The target was a bacterial 2-iminobutanoate/2-iminopropanoate deaminase: MSEKQVIGEPLVIDGRRLSLSRAVRAGDFVYLTGQVPMQDGAVMTKGAIEDQTRVVLDDITATLAVAGCTRDDVVKAMVWLTDRSDFPGFDLVYGEYFPNDPPARSAVVTDLLVDVRVEVEVVAYKPLARA

The starting binder was a nanobody (VHH) of 119 residues: QLQLVESGGGLVQPGGSLRLSCEASGFTLDNAPVYWYRQAPGKQRELVAFILGESFRIYADSVKGRFTISRDNAKNTVYLQMNSLRPEDTAIYYCVTAVKIRGELQAYWGKGTPVTVSS

Predicted complex (target, then binder):
Amino acid sequence: MSEKQVIGEPLVIDGRRLSLSRAVRAGDFVYLTGQVPMQDGAVMTKGAIEDQTRVVLDDITATLAVAGCTRDDVVKAMVWLTDRSDFPGFDLVYGEYFPNDPPARSAVVTDLLVDVRVEVEVVAYKPLARA
Amino acid sequence: QLQLVESGGGLVQPGGSLRLSCEASGFTLDNAPVYWYRQAPGKQRELVAFILGESFRIYADSVKGRFTISRDNAKNTVYLQMNSLRPEDTAIYYCVTAVKIRGELQAYWGKGTPVTVSS
């Protein structure tokens, strides 16, 4: 009997609570919210792609830790960029965070709902121990 | 010893051209990703050009149409042809690649080659 387990505190952006969870565990898998660059509860609309990517991946790492996971547990990453020319800077930083056996990855260029250069969503695989 | 060595920088007048080289020694570049970054005094590093494999290229908007990245795998070298140079192109130019060492992907940065565009 698998249960959906919400992980982490409710997400608040610019004073508004949104209808999403930071992470959800379903069985051995943990699904994280799409992460945009954030600073002190506000969208980080400035900075080079490398800086925005570091902020995103640091926040993802922190959310993984709340779920009992590390970056080595990530099996899938979805990447959304707003500009094709940002891909190399994103990729260089991303490689620092996933240096070993990196997750499967999709990366595309698209408009985003907030004024940022990057959004990343990951799925982790971490079997729970049994008694 | 694993090294990336940039060369070809120097002083040039606006509108001039330079060709930068990035030669790897101690490993092969093959089809590895290669990045050219630059850093002007008092500014953050910024990506200039990128090549993956033989033909997948991306450029910063500020250099599109003026700079061309290419590779010669037989010489284990990547080039940056810089045409129509502007004073705003003045910077130290760095070659970067990511290679797997002891099972871990690591970025390798060259020491940089300075380019000065000044009348």

All structures and binding outcomes described here were predicted by computer, and none was measured. Residues are numbered sequentially along each chain, without an antibody numbering scheme.

The site was a mostly helical surface of the target, where the nonpolar F87, P88 and L92 lay among acidic residues. In the starting design, the binder's Y35 in CDR1 rested against target P88 and L92 and formed a hydrogen bond with D91. From CDR2, F50 and I58 covered target F87 and P88, with I58 also reaching S85. From CDR3, V96 met target L92, while L105 lay against P99 in a target loop and shared a hydrogen bond with it, backbone to backbone.

The nanobody's framework took part too. Its Y37 touched target L92 and hydrogen-bonded to E50, its Q44 hydrogen-bonded to target D51, and its L47 leaned on target P88. Its D61 sat near the target's D83, which is also negatively charged.

The first design carried the swap Y35->I in the binder's CDR1, and it was predicted to be very harmful relative to the start. The tyrosine had offered a flat ring to target P88 and L92 and a hydroxyl to D91. Isoleucine is hydrophobic but shorter, and its side chain cannot form a hydrogen bond. The nanobody could no longer be placed on the target with confidence, so there were no reliable new contacts to examine.

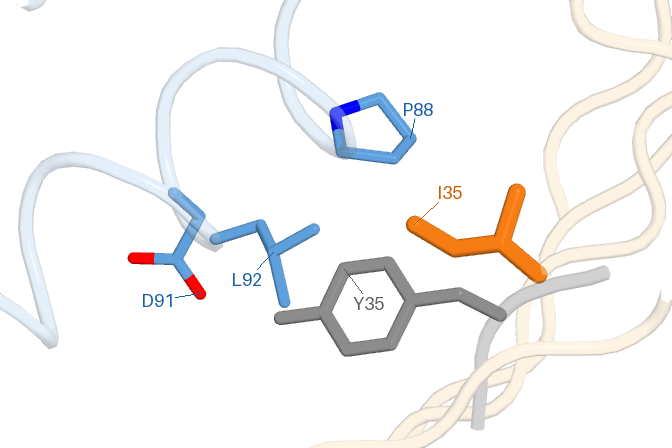
The binder's Y35->I swap is shown beside target P88, D91 and L92, with the old side chain in gray, the new one in orange and the target's residues in blue. These views use one predicted model apiece and draw its polar contacts as dashes; the discussion ignores those that don't recur across predictions.

Y35->L, also made in the starting design, was predicted to be very harmful as well. Leucine branches farther from the backbone than isoleucine does, yet it too left the binding arrangement uncertain. This suggested that hydrophobic character alone could not replace what tyrosine supplied against target P88, D91 and L92.

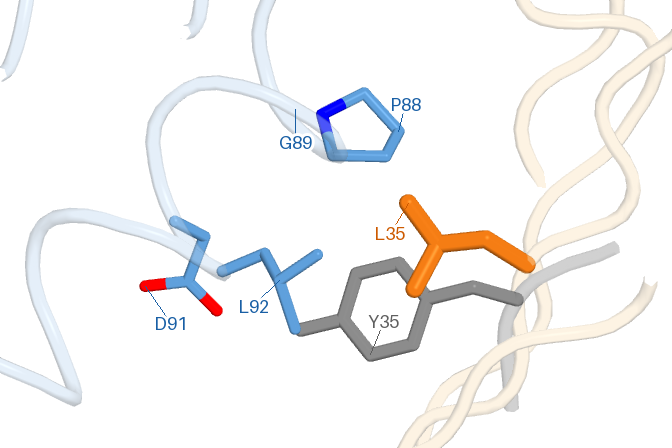
The binder's Y35->L swap is shown with target P88, G89, D91 and L92.

The next design combined A32->R in CDR1 with E104->R in CDR3, a pair predicted to be harmful. Binder position 32 had no lasting contact with the target as either alanine or arginine, and position 104 only grazed target P99 and N100 before and after. The contacts did not explain the loss, and the start remained the best design so far.

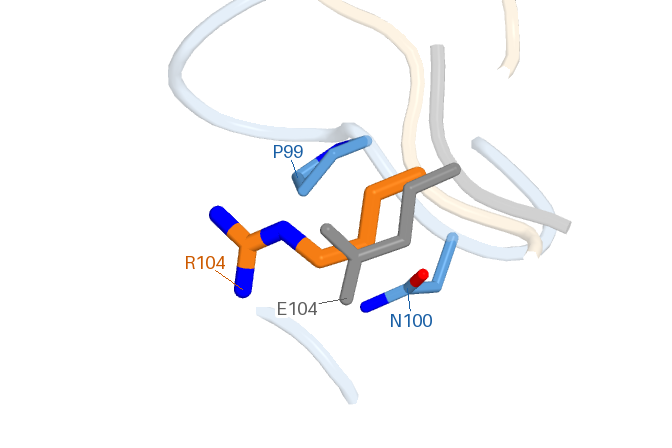
The binder's E104->R swap appears next to target P99 and N100.

Together, the CDR3 swaps V96->M and L105->Y were predicted to be harmless, leaving the design about level with the start. Methionine lay against target L92 as valine had. The new tyrosine spread across target G95, E96 and P99, but lacked the backbone hydrogen bond to P99 that leucine had made.

Other contacts shifted as well. The binder's Y35 exchanged its hydrogen bond to target D91 for one to the backbone of P88, its K100 gained a hydrogen bond to target N100, and its Y37 lost hold of target E50. Gains and losses appeared to cancel, and neither swap was kept.

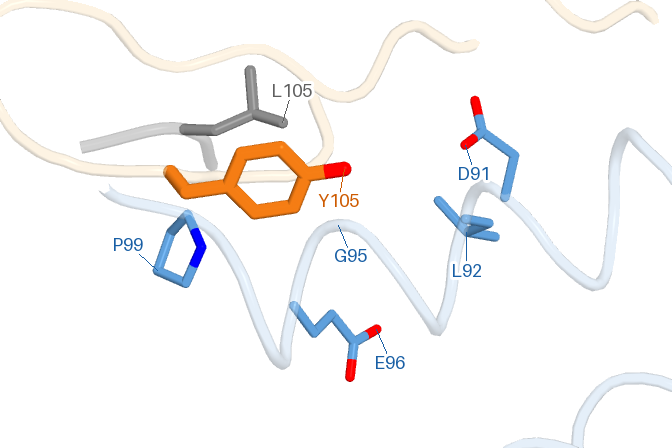
The binder's L105->Y swap is drawn with target D91, L92, G95, E96 and P99.

Made alone in the starting design, E104->R was predicted to be helpful. Where glutamate had only brushed target P99 and N100, arginine settled against P99. Its long side chain can offer nonpolar surface to a proline ring, and removing a negative charge may also have suited this acidic site. Since the same swap had fared worse alongside A32->R, the arginine at binder position 32 was the likely cause of that earlier loss. The design with R104 became the best so far.

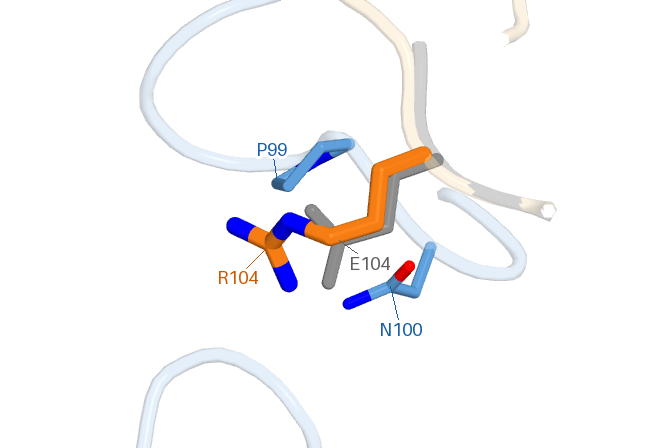
Target P99 and N100 are shown beside the binder's E104->R swap.

On that background, I58->Y in CDR2 was predicted to be very harmful. Isoleucine had fitted against target S85, F87 and P88, whereas the tyrosine design had no dependable placement on the target. One plausible reading was that a long, rigid ring did not fit a space suited to a compact aliphatic side chain.

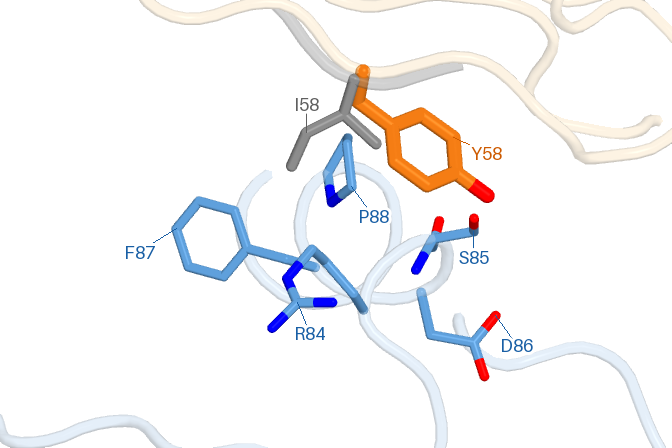
The binder's I58->Y swap is laid onto the earlier design's pose, with target R84, S85, D86, F87 and P88.

Pairing I58->Y with G103->Y in CDR3 was likewise predicted to be very harmful. In the best design so far, the binder's I58 had covered the target patch around F87, and its G103 had skimmed target P99 and N100. With both tyrosines present, the model found no convincing complex. Because I58->Y had been just as disruptive by itself, this design said little about tyrosine at position 103, except that it provided no rescue.

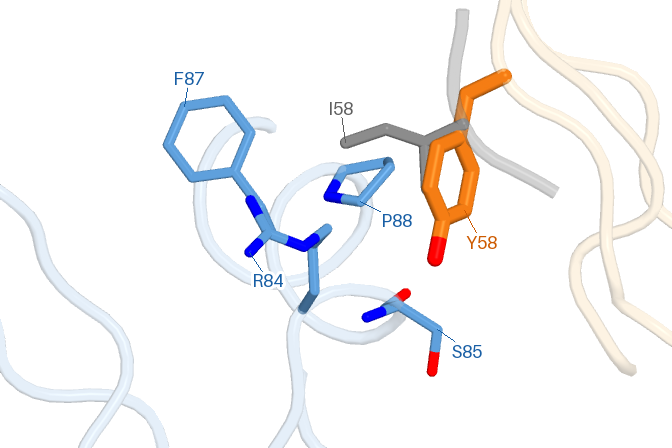
The binder's I58->Y swap is shown among target R84, S85, F87 and P88.

A design with G103->P as its only new swap followed, and the change was predicted to be harmful. Glycine had made faint contact with target P99 and N100, and proline kept only the touch on N100. Nearby, the binder's L105 lost the contact it had been making with target G95. Proline restricts the backbone where glycine leaves it free, so it may have altered how CDR3 lay on the target. Glycine was retained.

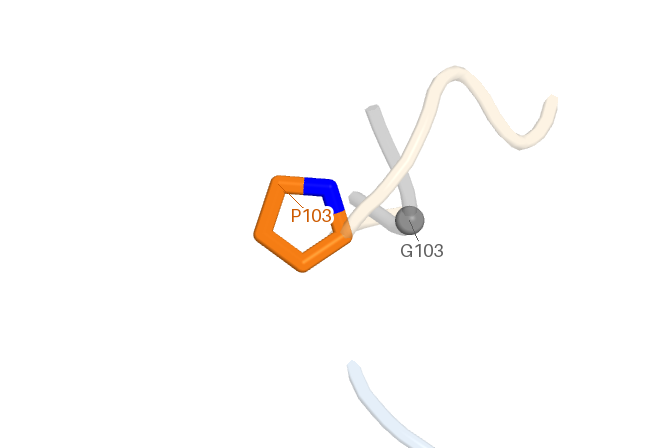
The binder's G103->P swap is shown with no target residue near enough to be drawn.

Next came R104->T and A107->H, both in CDR3, which together were predicted to be helpful. Threonine stayed against target P99 and added a hydrogen bond to N100. At binder position 107, alanine had scarcely reached target L92, while histidine lay against L92, G95 and E96 and hydrogen-bonded to the L92 backbone. Both new side chains combined close fit with a polar interaction, so neither could be given sole credit. Both were carried forward in the new best design so far.

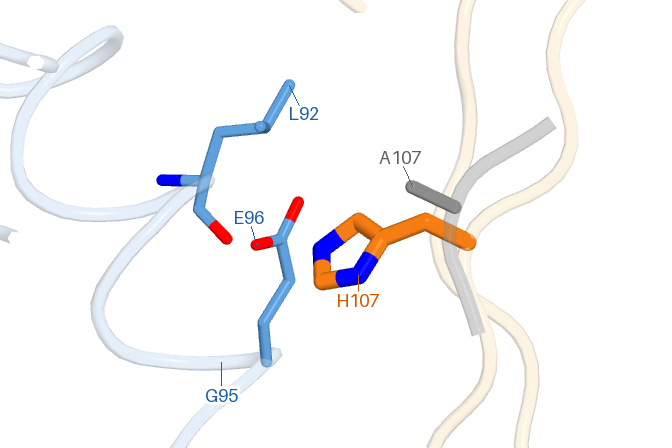
The binder's A107->H swap appears with target L92, G95 and E96.

In that design, H107->M was predicted to be very harmful. Methionine still touched target G95 and E96, but lost both the packing against L92 and the hydrogen bond to its backbone. The methionine side chain has no hydrogen bond donor, which suggested that this position needed a polar group able to reach the target helix, and that similar bulk was not enough.

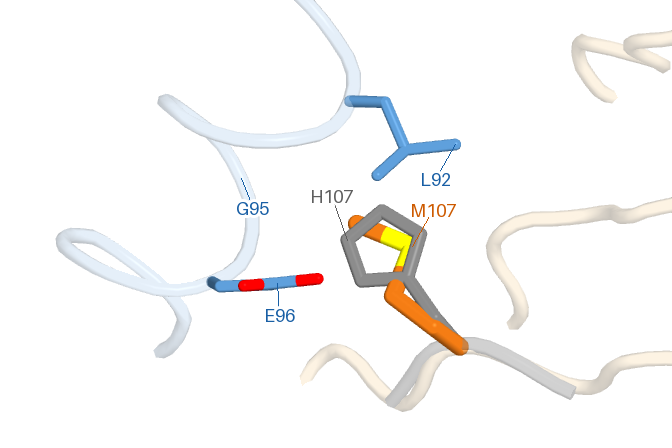
Target L92, G95 and E96 are drawn around the binder's H107->M swap.

Another design introduced Y35->K in CDR1 and F50->R in CDR2, and the combination was predicted to be very harmful. The original aromatic rings had covered target F87, P88 and L92, and without them no trustworthy binding geometry emerged. Positive charges might seem attractive near target D91, but these positions faced largely nonpolar surface, where burying a charge is costly. The share of the damage due to each swap could not be separated.

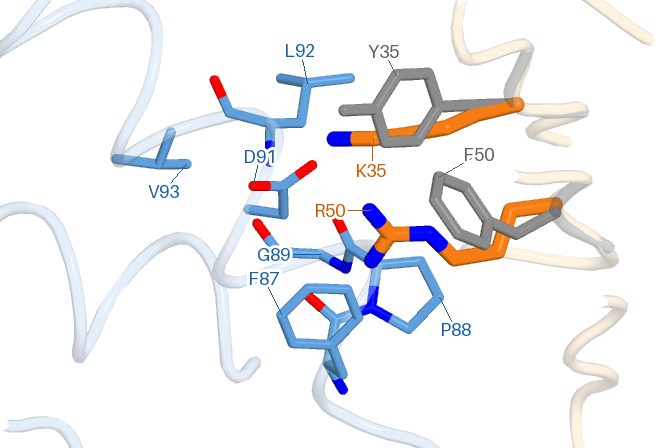
The binder's Y35->K and F50->R swaps are laid onto the earlier design's pose, with target F87, P88, G89, D91, L92 and V93.

Changing the CDR3 neighbors with G103->R and T104->I was predicted to be harmless, with about the same outcome as the best design so far. Arginine, like glycine, made only glancing contact with target P99 and N100. Isoleucine did little more than brush the same residues, giving up threonine's closer fit and its hydrogen bond to N100. That bond therefore seemed dispensable, unless the arginine compensated in a way the contacts did not show. The swaps were not carried forward.

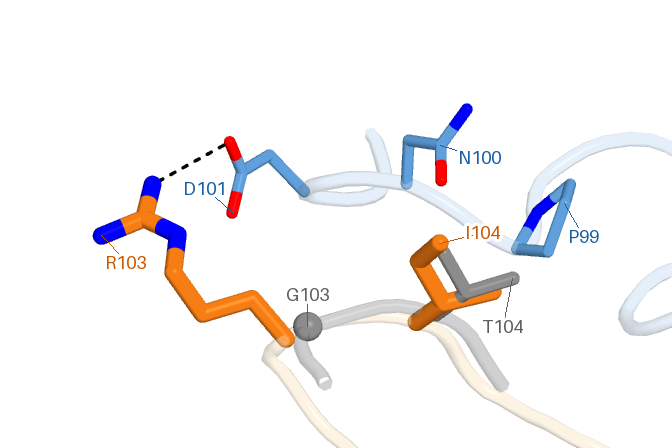
The binder's G103->R and T104->I swaps are shown with target P99, N100 and D101.

Back in CDR1, Y35->M was predicted to be very harmful. Methionine preserved the contacts with target P88 and L92, but the hydrogen bond to D91 was gone, and the binder's F56 lost a contact with target F87. Covering the nonpolar patch was evidently insufficient. Tyrosine's hydroxyl, its rigid ring or both probably mattered, and this swap removed them together.

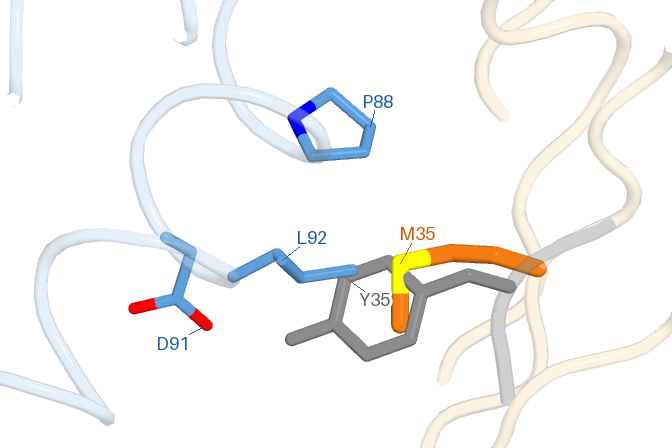
The binder's Y35->M swap is drawn beside target P88, D91 and L92.

In CDR2, the swap I58->H was predicted to be very harmful. Isoleucine had nestled against target R84, S85, F87 and P88 in the best design so far, and with histidine the nanobody's position became uncertain. Histidine is smaller than tyrosine, but both are flat rings bearing polar atoms. Their shared outcome pointed to a preference for an aliphatic side chain here.

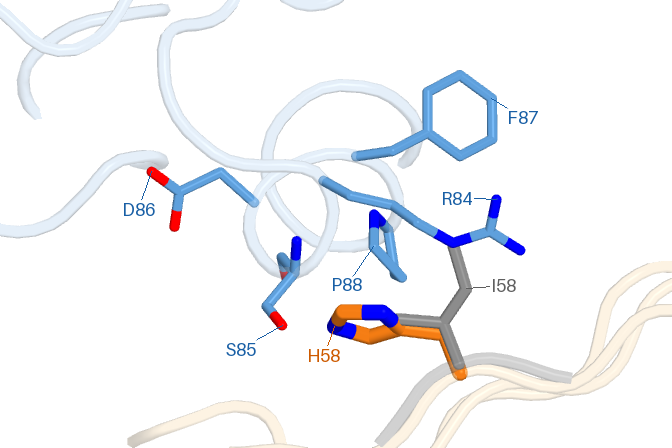
The binder's I58->H swap is superimposed on the earlier design's pose, with target R84, S85, D86, F87 and P88.

Y35->I was then made in the design carrying T104 and H107, and again it was predicted to be very harmful. With tyrosine's contacts to target P88, D91 and L92 removed, the complex could not be modelled reliably. The added CDR3 contacts apparently could not make up for this loss in CDR1.

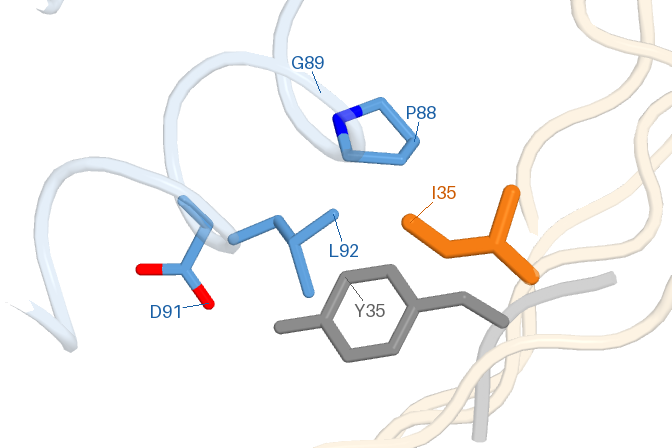
Target P88, G89, D91 and L92 are shown with the binder's Y35->I swap.

A design with T104->P and H107->Q in CDR3 came next, and the pair was predicted to be helpful. Proline remained against target P99 but gave up the hydrogen bond to N100. Glutamine kept the hydrogen bond to the target's L92 backbone, lay against L92 and E96, and added a hydrogen bond to E96, although it no longer rested on G95. The binder's F56 also lost its contact with target F87, which suggested that this contact was not essential.

Glutamine's flexible amide may have matched the target helix better, and proline may have steadied the binder's loop at a position that could accept it. Neither swap was tested alone, so the gain belonged to the pair, and both were kept.

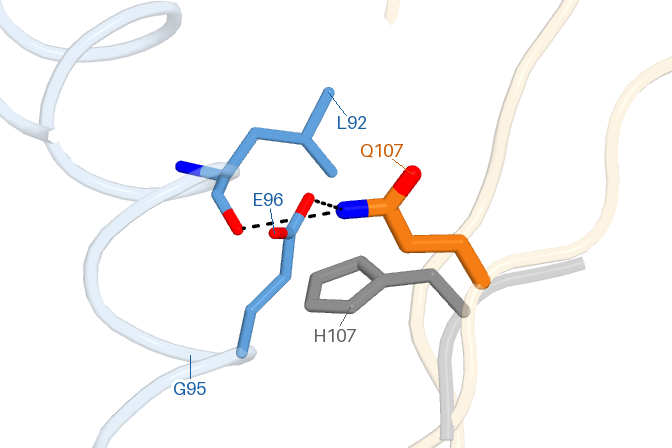
The binder's H107->Q swap appears beside target L92, G95 and E96.

This was the best design overall, differing from the start by E104->P and A107->Q. It ranked far above the start in predicted binding, and its interface was modelled with confidence.

Its sequence was: QLQLVESGGGLVQPGGSLRLSCEASGFTLDNAPVYWYRQAPGKQRELVAFILGESFRIYADSVKGRFTISRDNAKNTVYLQMNSLRPEDTAIYYCVTAVKIRGPLQQYWGKGTPVTVSS

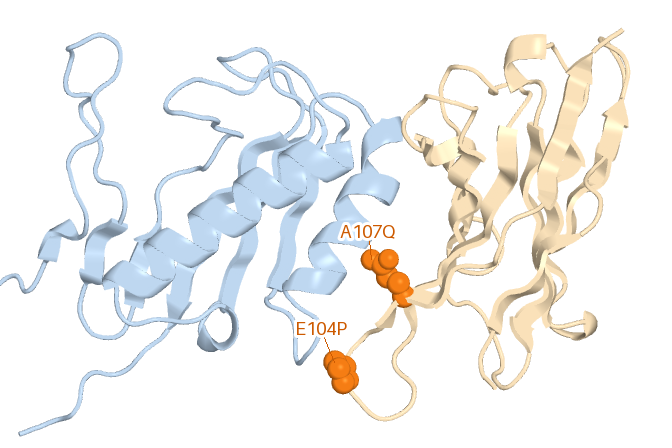
The whole final complex is shown with the target in pale blue, the binder in pale orange and the side chains that differ from the start as orange spheres.

Taken together, the predictions favored a binder that covered the target's F87, P88 and L92 with nonpolar surface and formed hydrogen bonds around them. At binder position 35 they favored tyrosine, with its ring and hydroxyl, over isoleucine, leucine or methionine. At position 58 they favored the aliphatic isoleucine over tyrosine or histidine. The binder's Y37, Q44, L47 and F50 completed this face, although none was varied alone.

In CDR3, the predictions favored a hydrogen bond donor at position 107 that could reach the backbone of target L92, either histidine or, in the best design, a glutamine that also engaged target E96. Position 104 was more permissive, with arginine, threonine and proline each resting on target P99 in designs that outranked the glutamate-bearing start. The binder's V96 and L105 supplied nonpolar contact and tolerated a joint change to methionine and tyrosine without gain. Besides replacing Y35 or I58, the changes the predictions argued against were methionine at 107, proline at 103, positive charges at 35 and 50 together, and probably arginine at 32.